Reading a nanobody interface through its mutations

The target is a PLAT domain-containing protein from Tenacibaculum, possibly a single domain of it: MKEYLIWILLFTTATSSAQEKVFLNSGKTFKIEKKYYVNEIILNSDSTFIQRYYEFREKNGIESYKNSVPEIESNGTYSKSGKYYLFDQKSPNDFVNDYFKLTENKLIYLYCREGKWRKGARFKLKSE

The starting nanobody, numbered sequentially rather than by an antibody scheme, is: EVQLVESGGGLVQAGGSLRLSCVASGIRISKHAMAWYRQPPGNERDWVATIVKGEIEYADSVKGRFTVSRDNAKNTLYLQMNSLEPEDTATYYCWDLNKEIWGQGTLVTVSS

This is the structural model for those sequences.
């Protein structure tokens, strides 16, 4: 009886401390050989993030992307910077922007052009 | 509270150089998108340059003559202005794109 309660509390504590939000951007590549992609951003409650980029020959790969090995994987931290958020990558790549905006259900990449913020790629919150 | 304080302006002859500084407090400039703007007498503010995590963009009118840099330890943004022309005469402002806050400005006058 007590052992079940201890295990339940430890298990519950571990899951609650690793709260995450998963955002997806997917579509077709613009390469000569047409492919499909998923770019996955995972924001953790401890201010860390993980990014994974996947490519597929077939469109059905998008639905089952988790069964595949990512082409590119990166990680780092994120923080709030005024009205916006900043990614701080351990090893920068072209699939993660420096700045982003969060809404209730979207992550929106930002870039700066001529001294102004512009919106880039949009990621939808994965419902779970 | 966030403050940006520009300095280094003054009178300079055409062809000369000046280095402007923008000292920040209340933020870490390495974490923000920062920009230089200028306001010529009687005109609107014009964008000069932007720095975002070491990526720098310049207005065409200053490209090749102006250089942005920053010293993260001093929390200071710099604008090195070379080959100055009379049309560079303006009050120069530091701008934090994230906080949307201006500095007080520093006047640069370029005489012919």
């Amino acid at each position: 009886m007590k052992e079940y309660l201890i295990w339940i509390l430890l298990f519950t504590t571990a899951t609650s401390s690793a709260q995450e939000k998963v955002f997806l951007n997917s579509g077709k590549t613009f390469k000569i050989e047409k492919k499909y992609y998923v770019n996955e951003i995972i924001l953790n409650s401890d201010s860390t993030f993980i990014q994974r980029y996947y490519e597929f020959r077939e469109k059905n790969g998008i639905e089952s992307y988790k069964n595949s090995v990512p082409e590119i994987e990166s990680n780092g931290t994120y923080s709030k910077s005024g009205k916006y958020y900043l990614f701080d990558q351990k090893s920068p790549n072209d699939f993660v922007n420096d700045y982003f905006k969060l809404t209730e259900n979207k992550l929106i990449y930002l870039y700066c052009r001529e001294g102004k913020w512009r919106k880039g790629a949009r990621f939808k919150l994965k419902s779970e | 509270e966030v403050q940006l304080v520009e300095s280094g302006g003054g009178l300079v002859q055409a062809g000369g150089s000046l280095r402007l500084s923008c000292v920040a407090s209340g933020i870490r400039i390495s974490k923000h998108a920062m920009a230089w703007y200028r306001q010529p007498p009687g005109n609107e503010r014009d964008w000069v340059a932007t720095i975002v995590k070491g990526e720098i963009e310049y207005a065409d009118s200053v490209k090749g003559r102006f250089t942005v840099s920053r010293d993260n330890a001093k929390n200071t943004l710099y604008l090195q202005m070379n080959s100055l022309e009379p049309e560079d005469t303006a009050t120069y402002y530091c701008w934090d794109l994230n906080k949307e806050i201006w500095g007080q400005g520093t006047l640069v006058t370029v005489s012919s």

Every structure and every judgement of binding here comes from computation, not from experiment.

1. What happens when Leu97Trp enlarges a side chain in the binder's CDR3? The result is a large predicted loss. Leu97 rests against the target's Gly115 and Trp117, and its backbone hydrogen-bonds to Trp117. With tryptophan, the binder finds no reliable placement, so the contacts cannot be compared. The bulky ring may simply not fit.

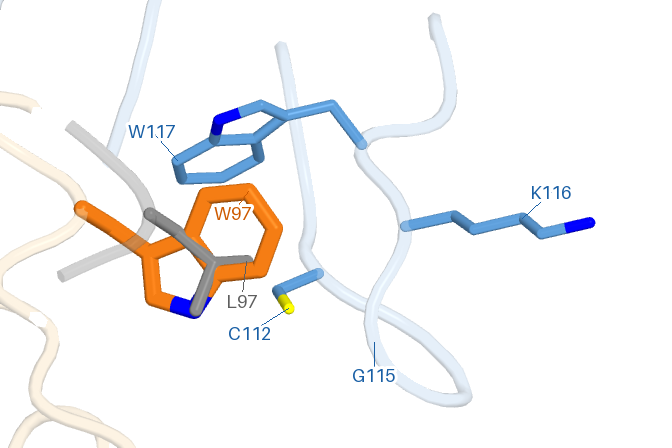
Leu97Trp near target Cys112, Gly115, Lys116 and Trp117, with the old side chain gray, the new one orange and target residues blue. These views use one predicted model apiece and draw its polar contacts as dashes; the discussion ignores those that don't recur across predictions.

2. How does the binder respond to Val52Ala in CDR2? It becomes a better predicted binder, and this variant is the new baseline. Val52 presses on the target's Tyr99 and Cys112, whereas alanine only grazes them. Less contact does not itself explain a gain, but the smaller side chain may let neighbouring residues settle more comfortably.

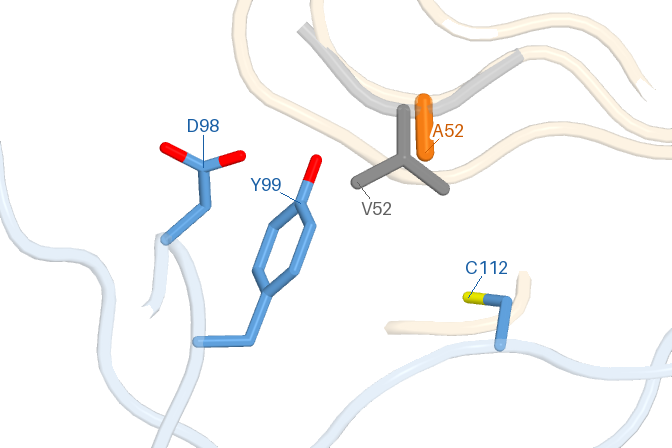
Val52Ala beside target Asp98, Tyr99 and Cys112.

3. What comes of Ala33Val/Leu97Phe, which adds bulk in CDR1 and CDR3? A large predicted loss follows. Val33 keeps alanine's contact with target Trp117 and adds Tyr99 and Cys112, while Phe97 keeps leucine's contacts and also reaches Cys112. However, binder Thr50 and Lys53 lose their hydrogen bonds to the backbone of target Gly115 and Phe87, respectively. Crowding is plausible, though neither mutation can be singled out here.

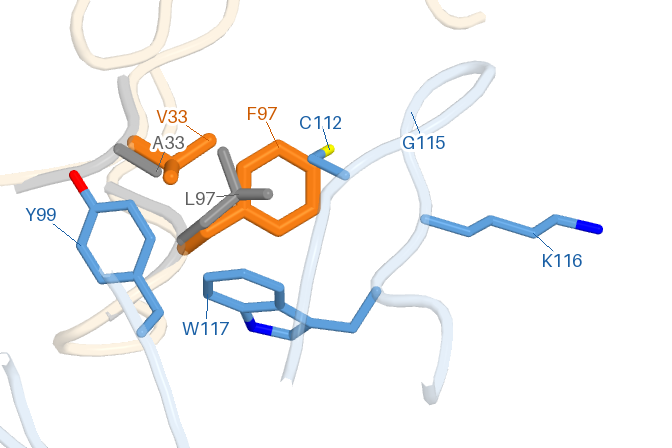
Ala33Val/Leu97Phe among target Tyr99, Cys112, Gly115, Lys116 and Trp117.

4. How does His32Tyr/Leu97Ile fare? This variant is a far poorer predicted binder. In the baseline, CDR1's His32 leans on target Ser81, and Leu97 lies along target Gly115, Lys116 and Trp117. The variant has no dependable docked structure, leaving it unclear whether the larger ring, the altered branching or both are responsible.

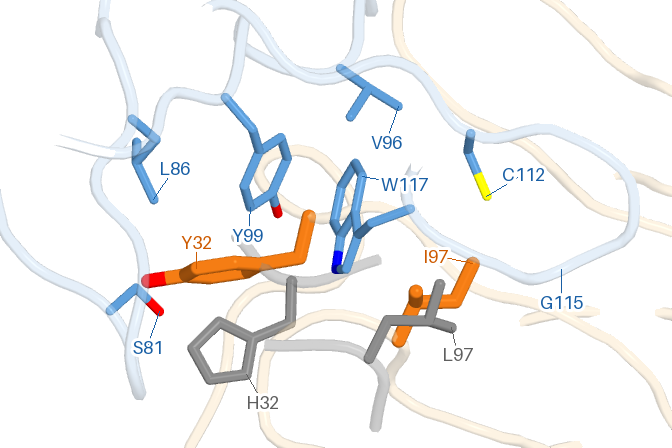
His32Tyr/Leu97Ile with target Ser81, Leu86, Tyr99, Gly115 and Trp117.

5. What does Asn98Asp do in CDR3? It brings a large predicted loss. The binder's Asn98 sits against target Ser81. Aspartate hydrogen-bonds to that serine and pairs its backbone with that of target Lys83, while binder Leu97 gains contact with Cys112. These contacts do not account for the result. One possibility is that a charge is costly to shield from water here.

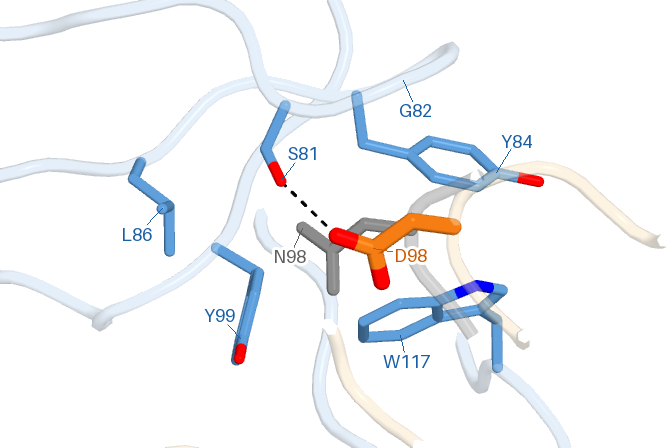
Asn98Asp near target Ser81, Gly82, Tyr84 and Trp117.

6. And what of Trp95Lys/Leu97Phe, both in CDR3? The predicted loss is large, with no trustworthy arrangement of the complex. The binder's Trp95 only brushes target Gly115, while Leu97 provides close packing and the backbone bond to target Trp117. Tryptophan might support the loop's shape in a way that lysine cannot, but its role cannot be separated from that of the phenylalanine.

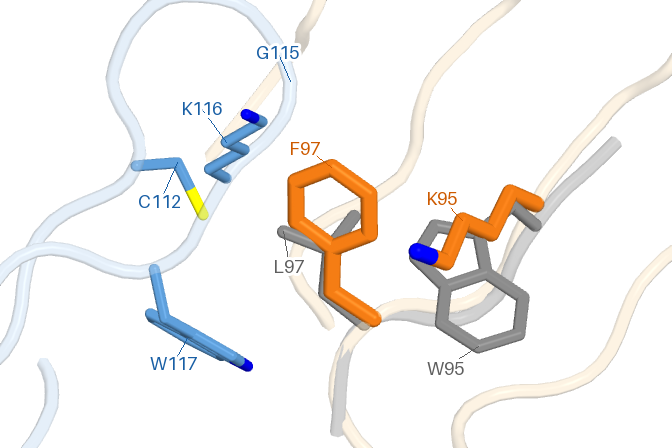
Trp95Lys/Leu97Phe near target Cys112, Gly115, Lys116 and Trp117.

7. What is the effect of Lys53Leu in CDR2? It gives a poorer predicted binder. Lys53 forms a salt bridge with target Asp98 and a hydrogen bond to the backbone of Phe87. Leucine makes neither, instead lying against the target's Leu86, Asn97, Asp98 and Tyr99. Binder Ala33 gains a backbone bond to Tyr99, yet this acidic patch seems to value a positive charge above broader packing.

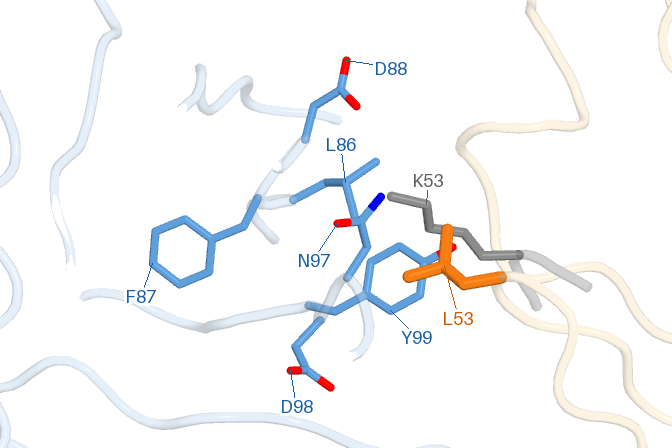
Lys53Leu with target Leu86, Phe87, Asp88, Asn97, Asp98 and Tyr99.

8. What follows when Lys99Glu reverses a charge in CDR3? It is a predicted gain and joins Val52Ala in the baseline. Both side chains rest on target Gly82, and binder Glu57 loses its salt bridge to Arg113, so the contacts offer no clear reason. Glutamate may be more comfortable than lysine near the target's positive Lys83.

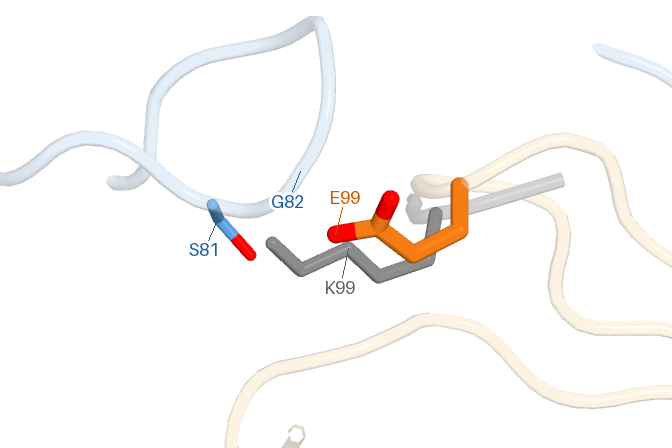
Lys99Glu beside target Ser81 and Gly82.

9. Where does Glu57Tyr in CDR2 leave the design? It is a poorer predicted binder. Glu57 hydrogen-bonds to the backbone of target Glu114, whereas tyrosine finds no lasting partner. Binder Lys31 gains a salt bridge to target Asp88, but both it and binder Asn98 lose hydrogen bonds to Ser81. Releasing one edge of the interface may shift the other.

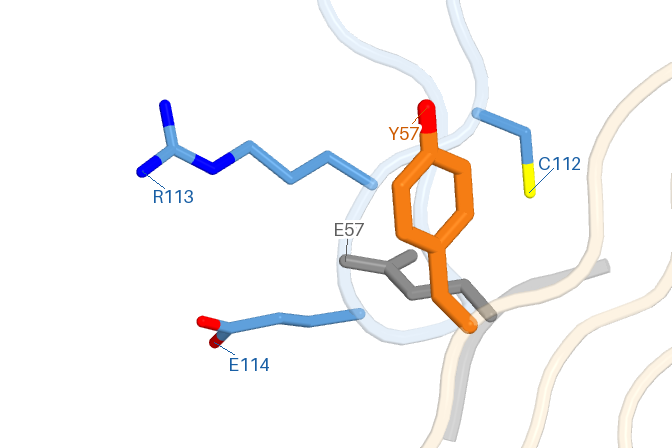
Glu57Tyr near target Cys112, Arg113 and Glu114.

10. How does CDR3 take Asn98Phe/Glu100Gln? The pair produces a predicted loss. In the current baseline, Asn98 hydrogen-bonds to the side chain and backbone of target Ser81 and to the backbone of Lys83. Phenylalanine trades these bonds for packing on target Ser81, Tyr84, Leu86, Tyr99 and Trp117. Gln100 gives up glutamate's salt bridge to Lys83 and hydrogen bond to Tyr84. Either loss of polar contact could matter.

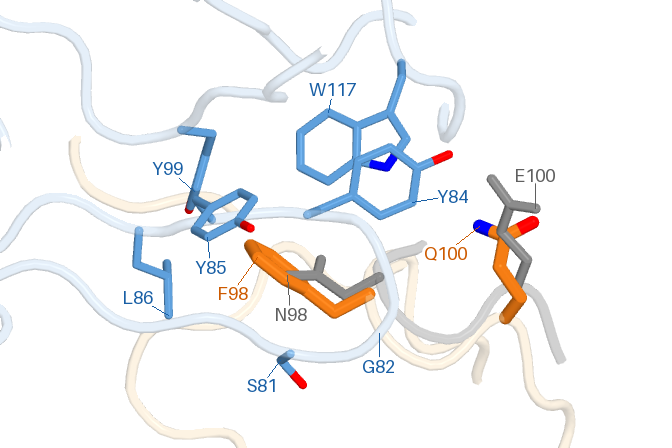
Asn98Phe/Glu100Gln among target Ser81, Tyr84, Leu86, Tyr99 and Trp117.

11. What does Ala33Val/Leu97Ile yield? The answer is a far poorer predicted binder. Val33 again extends to target Tyr99 and Cys112, while Ile97 keeps Gly115 and Trp117 but loses leucine's contacts with Cys112 and Lys116. As in variant 3, binder Lys53 no longer bonds to the backbone of target Phe87, hinting that valine disturbs the neighbouring CDR2.

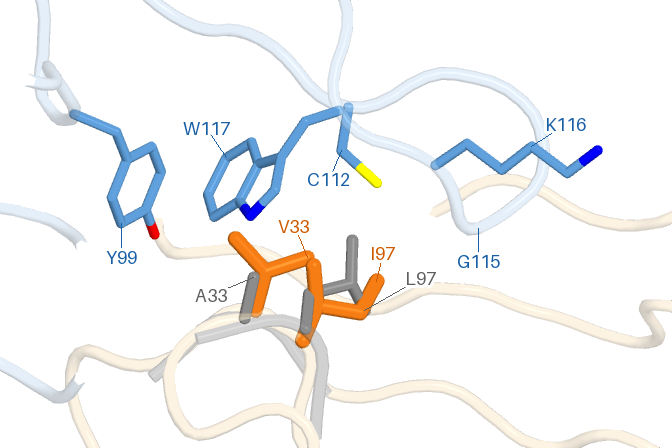
Ala33Val/Leu97Ile with target Tyr99, Cys112, Gly115, Lys116 and Trp117.

12. What about Leu97Ile by itself? It is a predicted loss, though smaller than the last. Isoleucine keeps the backbone bond to target Trp117 but no longer touches Lys116, and binder Thr50 slips off Cys112, even as Glu57 regains its salt bridge to Arg113. Leucine's shape appears to fit better. Since variant 11 differs only by Ala33Val, the valine accounts for the additional predicted loss there.

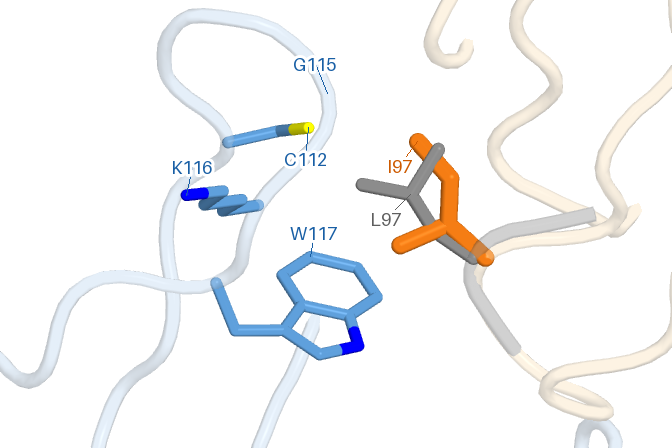
Leu97Ile against target Cys112, Gly115, Lys116 and Trp117.

13. How do Glu57Arg/Asn98Pro act together? They make a poorer predicted binder. Arg57 has no stable contact to replace glutamate's bond to target Glu114. Pro98 touches target Ser81 and Trp117 but loses asparagine's hydrogen bonds, consistent with proline having neither a polar side chain nor a backbone NH. Binder Lys31 also loses its hold on Ser81 and Leu86. The share of each mutation is unknown.

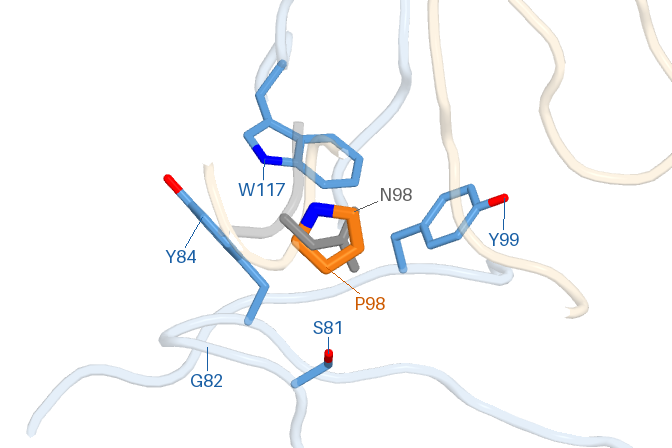
Asn98Pro near target Ser81, Gly82, Tyr84, Tyr99 and Trp117.

14. What changes when Asn98Gln lengthens the side chain by a carbon? The outcome is a predicted loss. Glutamine retains bonding to target Ser81 and Lys83 and adds packing on Tyr84, Tyr99 and Trp117, but misses the Ser81 backbone. Binder Lys31 also loses its backbone bonds to target Ser81 and Tyr99 and its contact with Leu86. The amide's exact reach seems to matter.

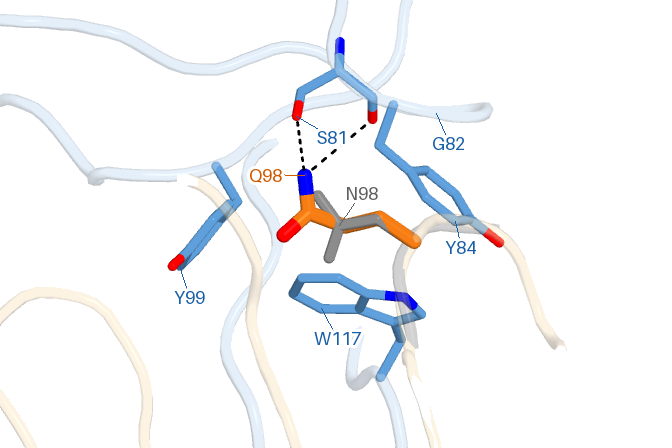
Asn98Gln with target Ser81, Gly82, Tyr84, Tyr99 and Trp117.

15. How does Thr50Arg in CDR2 turn out? The variant is a far poorer predicted binder. Thr50 sits against target Cys112 and hydrogen-bonds to the backbone of Gly115. Arginine stays on Cys112 and bonds to its backbone instead, while binder Glu100 loses its packing on target Lys83. A long, charged side chain probably fits badly where a short one serves.

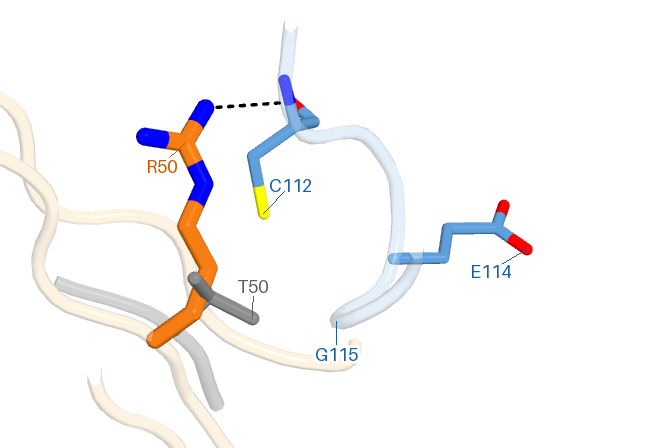
Thr50Arg beside target Cys112, Glu114 and Gly115.

16. What is the verdict on Glu57Gln/Leu97Phe? It is a predicted loss. Gln57 bonds to the backbone of target Cys112 rather than Glu114, and Phe97 touches the same residues as leucine. The binder gains contacts with target Tyr99, but its Lys31 and Thr50 lose hydrogen bonds to Ser81 and Gly115, respectively. The Thr50 bond also disappears in variant 3, which suggests, without isolating it, an effect of phenylalanine.

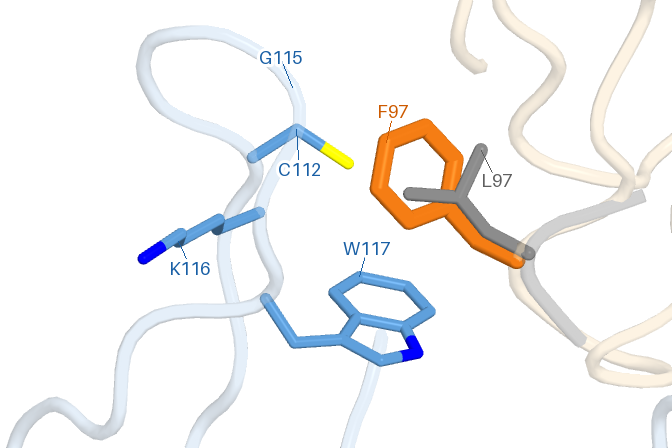
Leu97Phe against target Cys112, Gly115, Lys116 and Trp117.

17. What happens with Lys31Arg/Gly54Arg, in CDR1 and CDR2? The result is a better predicted binder, which becomes the baseline. Arg31 preserves lysine's backbone bonds to target Ser81 and Tyr99 and its packing on Leu86, adding a hydrogen bond to Ser79 and a salt bridge to Asp88. Arg54 forms a salt bridge with target Asp98, where glycine had no consistent contact. Both suit this acidic patch, although neither can take the credit alone.

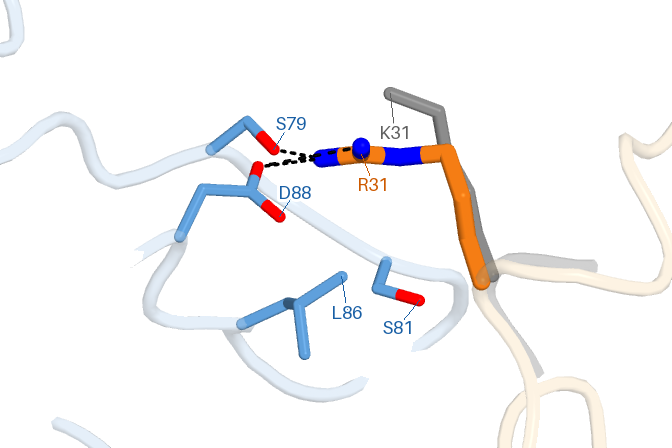
Lys31Arg with target Ser79, Ser81, Leu86 and Asp88.

18. How does Leu97Lys/Asn98Leu compare? It registers a predicted loss. Lys97 keeps its hold on target Trp117, touches Cys112 and bonds to the Gly115 backbone, but gives up packing on Gly115 and Lys116. Leu98 exchanges asparagine's hydrogen bonds for contact with target Ser81, Tyr84, Leu86, Tyr99 and Trp117. Binder Arg31 loses its Ser81 bond and Leu86 contact, suggesting that the pair unsettles CDR1 too.

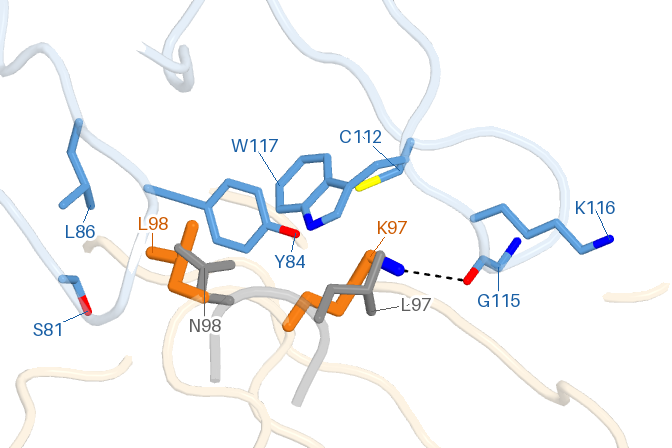
Leu97Lys/Asn98Leu among target Ser81, Tyr84, Leu86, Cys112, Gly115 and Trp117.

19. What does Asn98His/Glu100Leu bring? The variant is a poorer predicted binder, so the baseline stays. His98 keeps bonds to the backbone of target Ser81 and Lys83 and packs on Leu86, Tyr99 and Trp117, but loses the Ser81 side-chain bond. Leu100 touches target Lys83 without glutamate's salt bridge or its bond to Tyr84. Binder Arg31 loses its backbone bonds as well. Packing again seems a weak substitute for polar contacts, whichever mutation matters more.

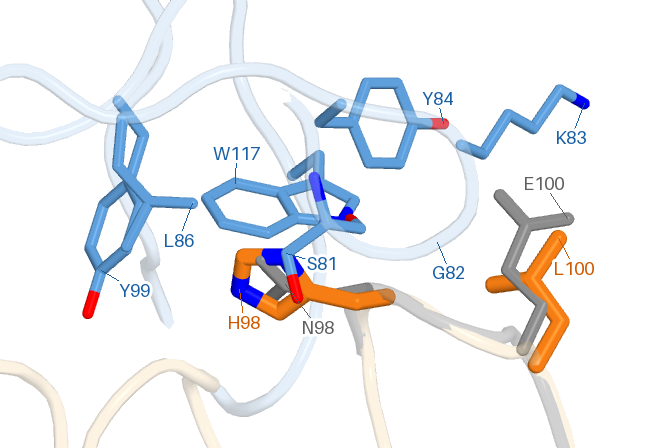
Asn98His/Glu100Leu near target Ser81, Lys83, Tyr84, Leu86, Tyr99 and Trp117.

The best design overall is variant 17, carrying Lys31Arg/Val52Ala/Gly54Arg/Lys99Glu. It is a far better predicted binder than the start, and its interface is modelled with confidence.

Its sequence is: EVQLVESGGGLVQAGGSLRLSCVASGIRISRHAMAWYRQPPGNERDWVATIAKREIEYADSVKGRFTVSRDNAKNTLYLQMNSLEPEDTATYYCWDLNEEIWGQGTLVTVSS

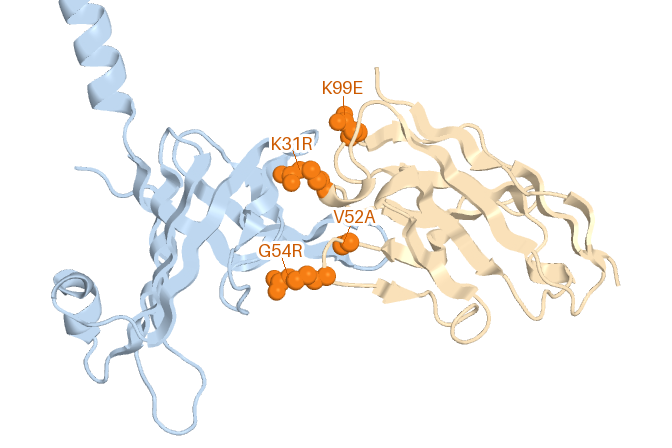
The final complex, with the target pale blue, the binder pale orange and side chains that differ from the start as orange spheres.

For this target, the predictions favor matched charges around a closely fitted centre. Binder positions 31, 53 and 54 suit long, positive side chains facing the target's Asp88 and Asp98. Near target Gly82 and Lys83, glutamate is favored at binder position 99, and the Glu100 salt bridge appears worth keeping. Asparagine at binder position 98, bonding to target Ser81 and Lys83, outperforms every replacement tried alone or in combination.

Along the target's stretch from Cys112 to Trp117, the predictions favor leucine at binder position 97, small alanines at 33 and 52, threonine at 50 and glutamate at 57. The binder's framework residues Tyr37 and Trp47 also rest here, though neither is varied. The predictions argue against adding bulk at 33, 50 or 97, placing aspartate at 98, and trading hydrogen bonds or salt bridges for wider hydrophobic contact.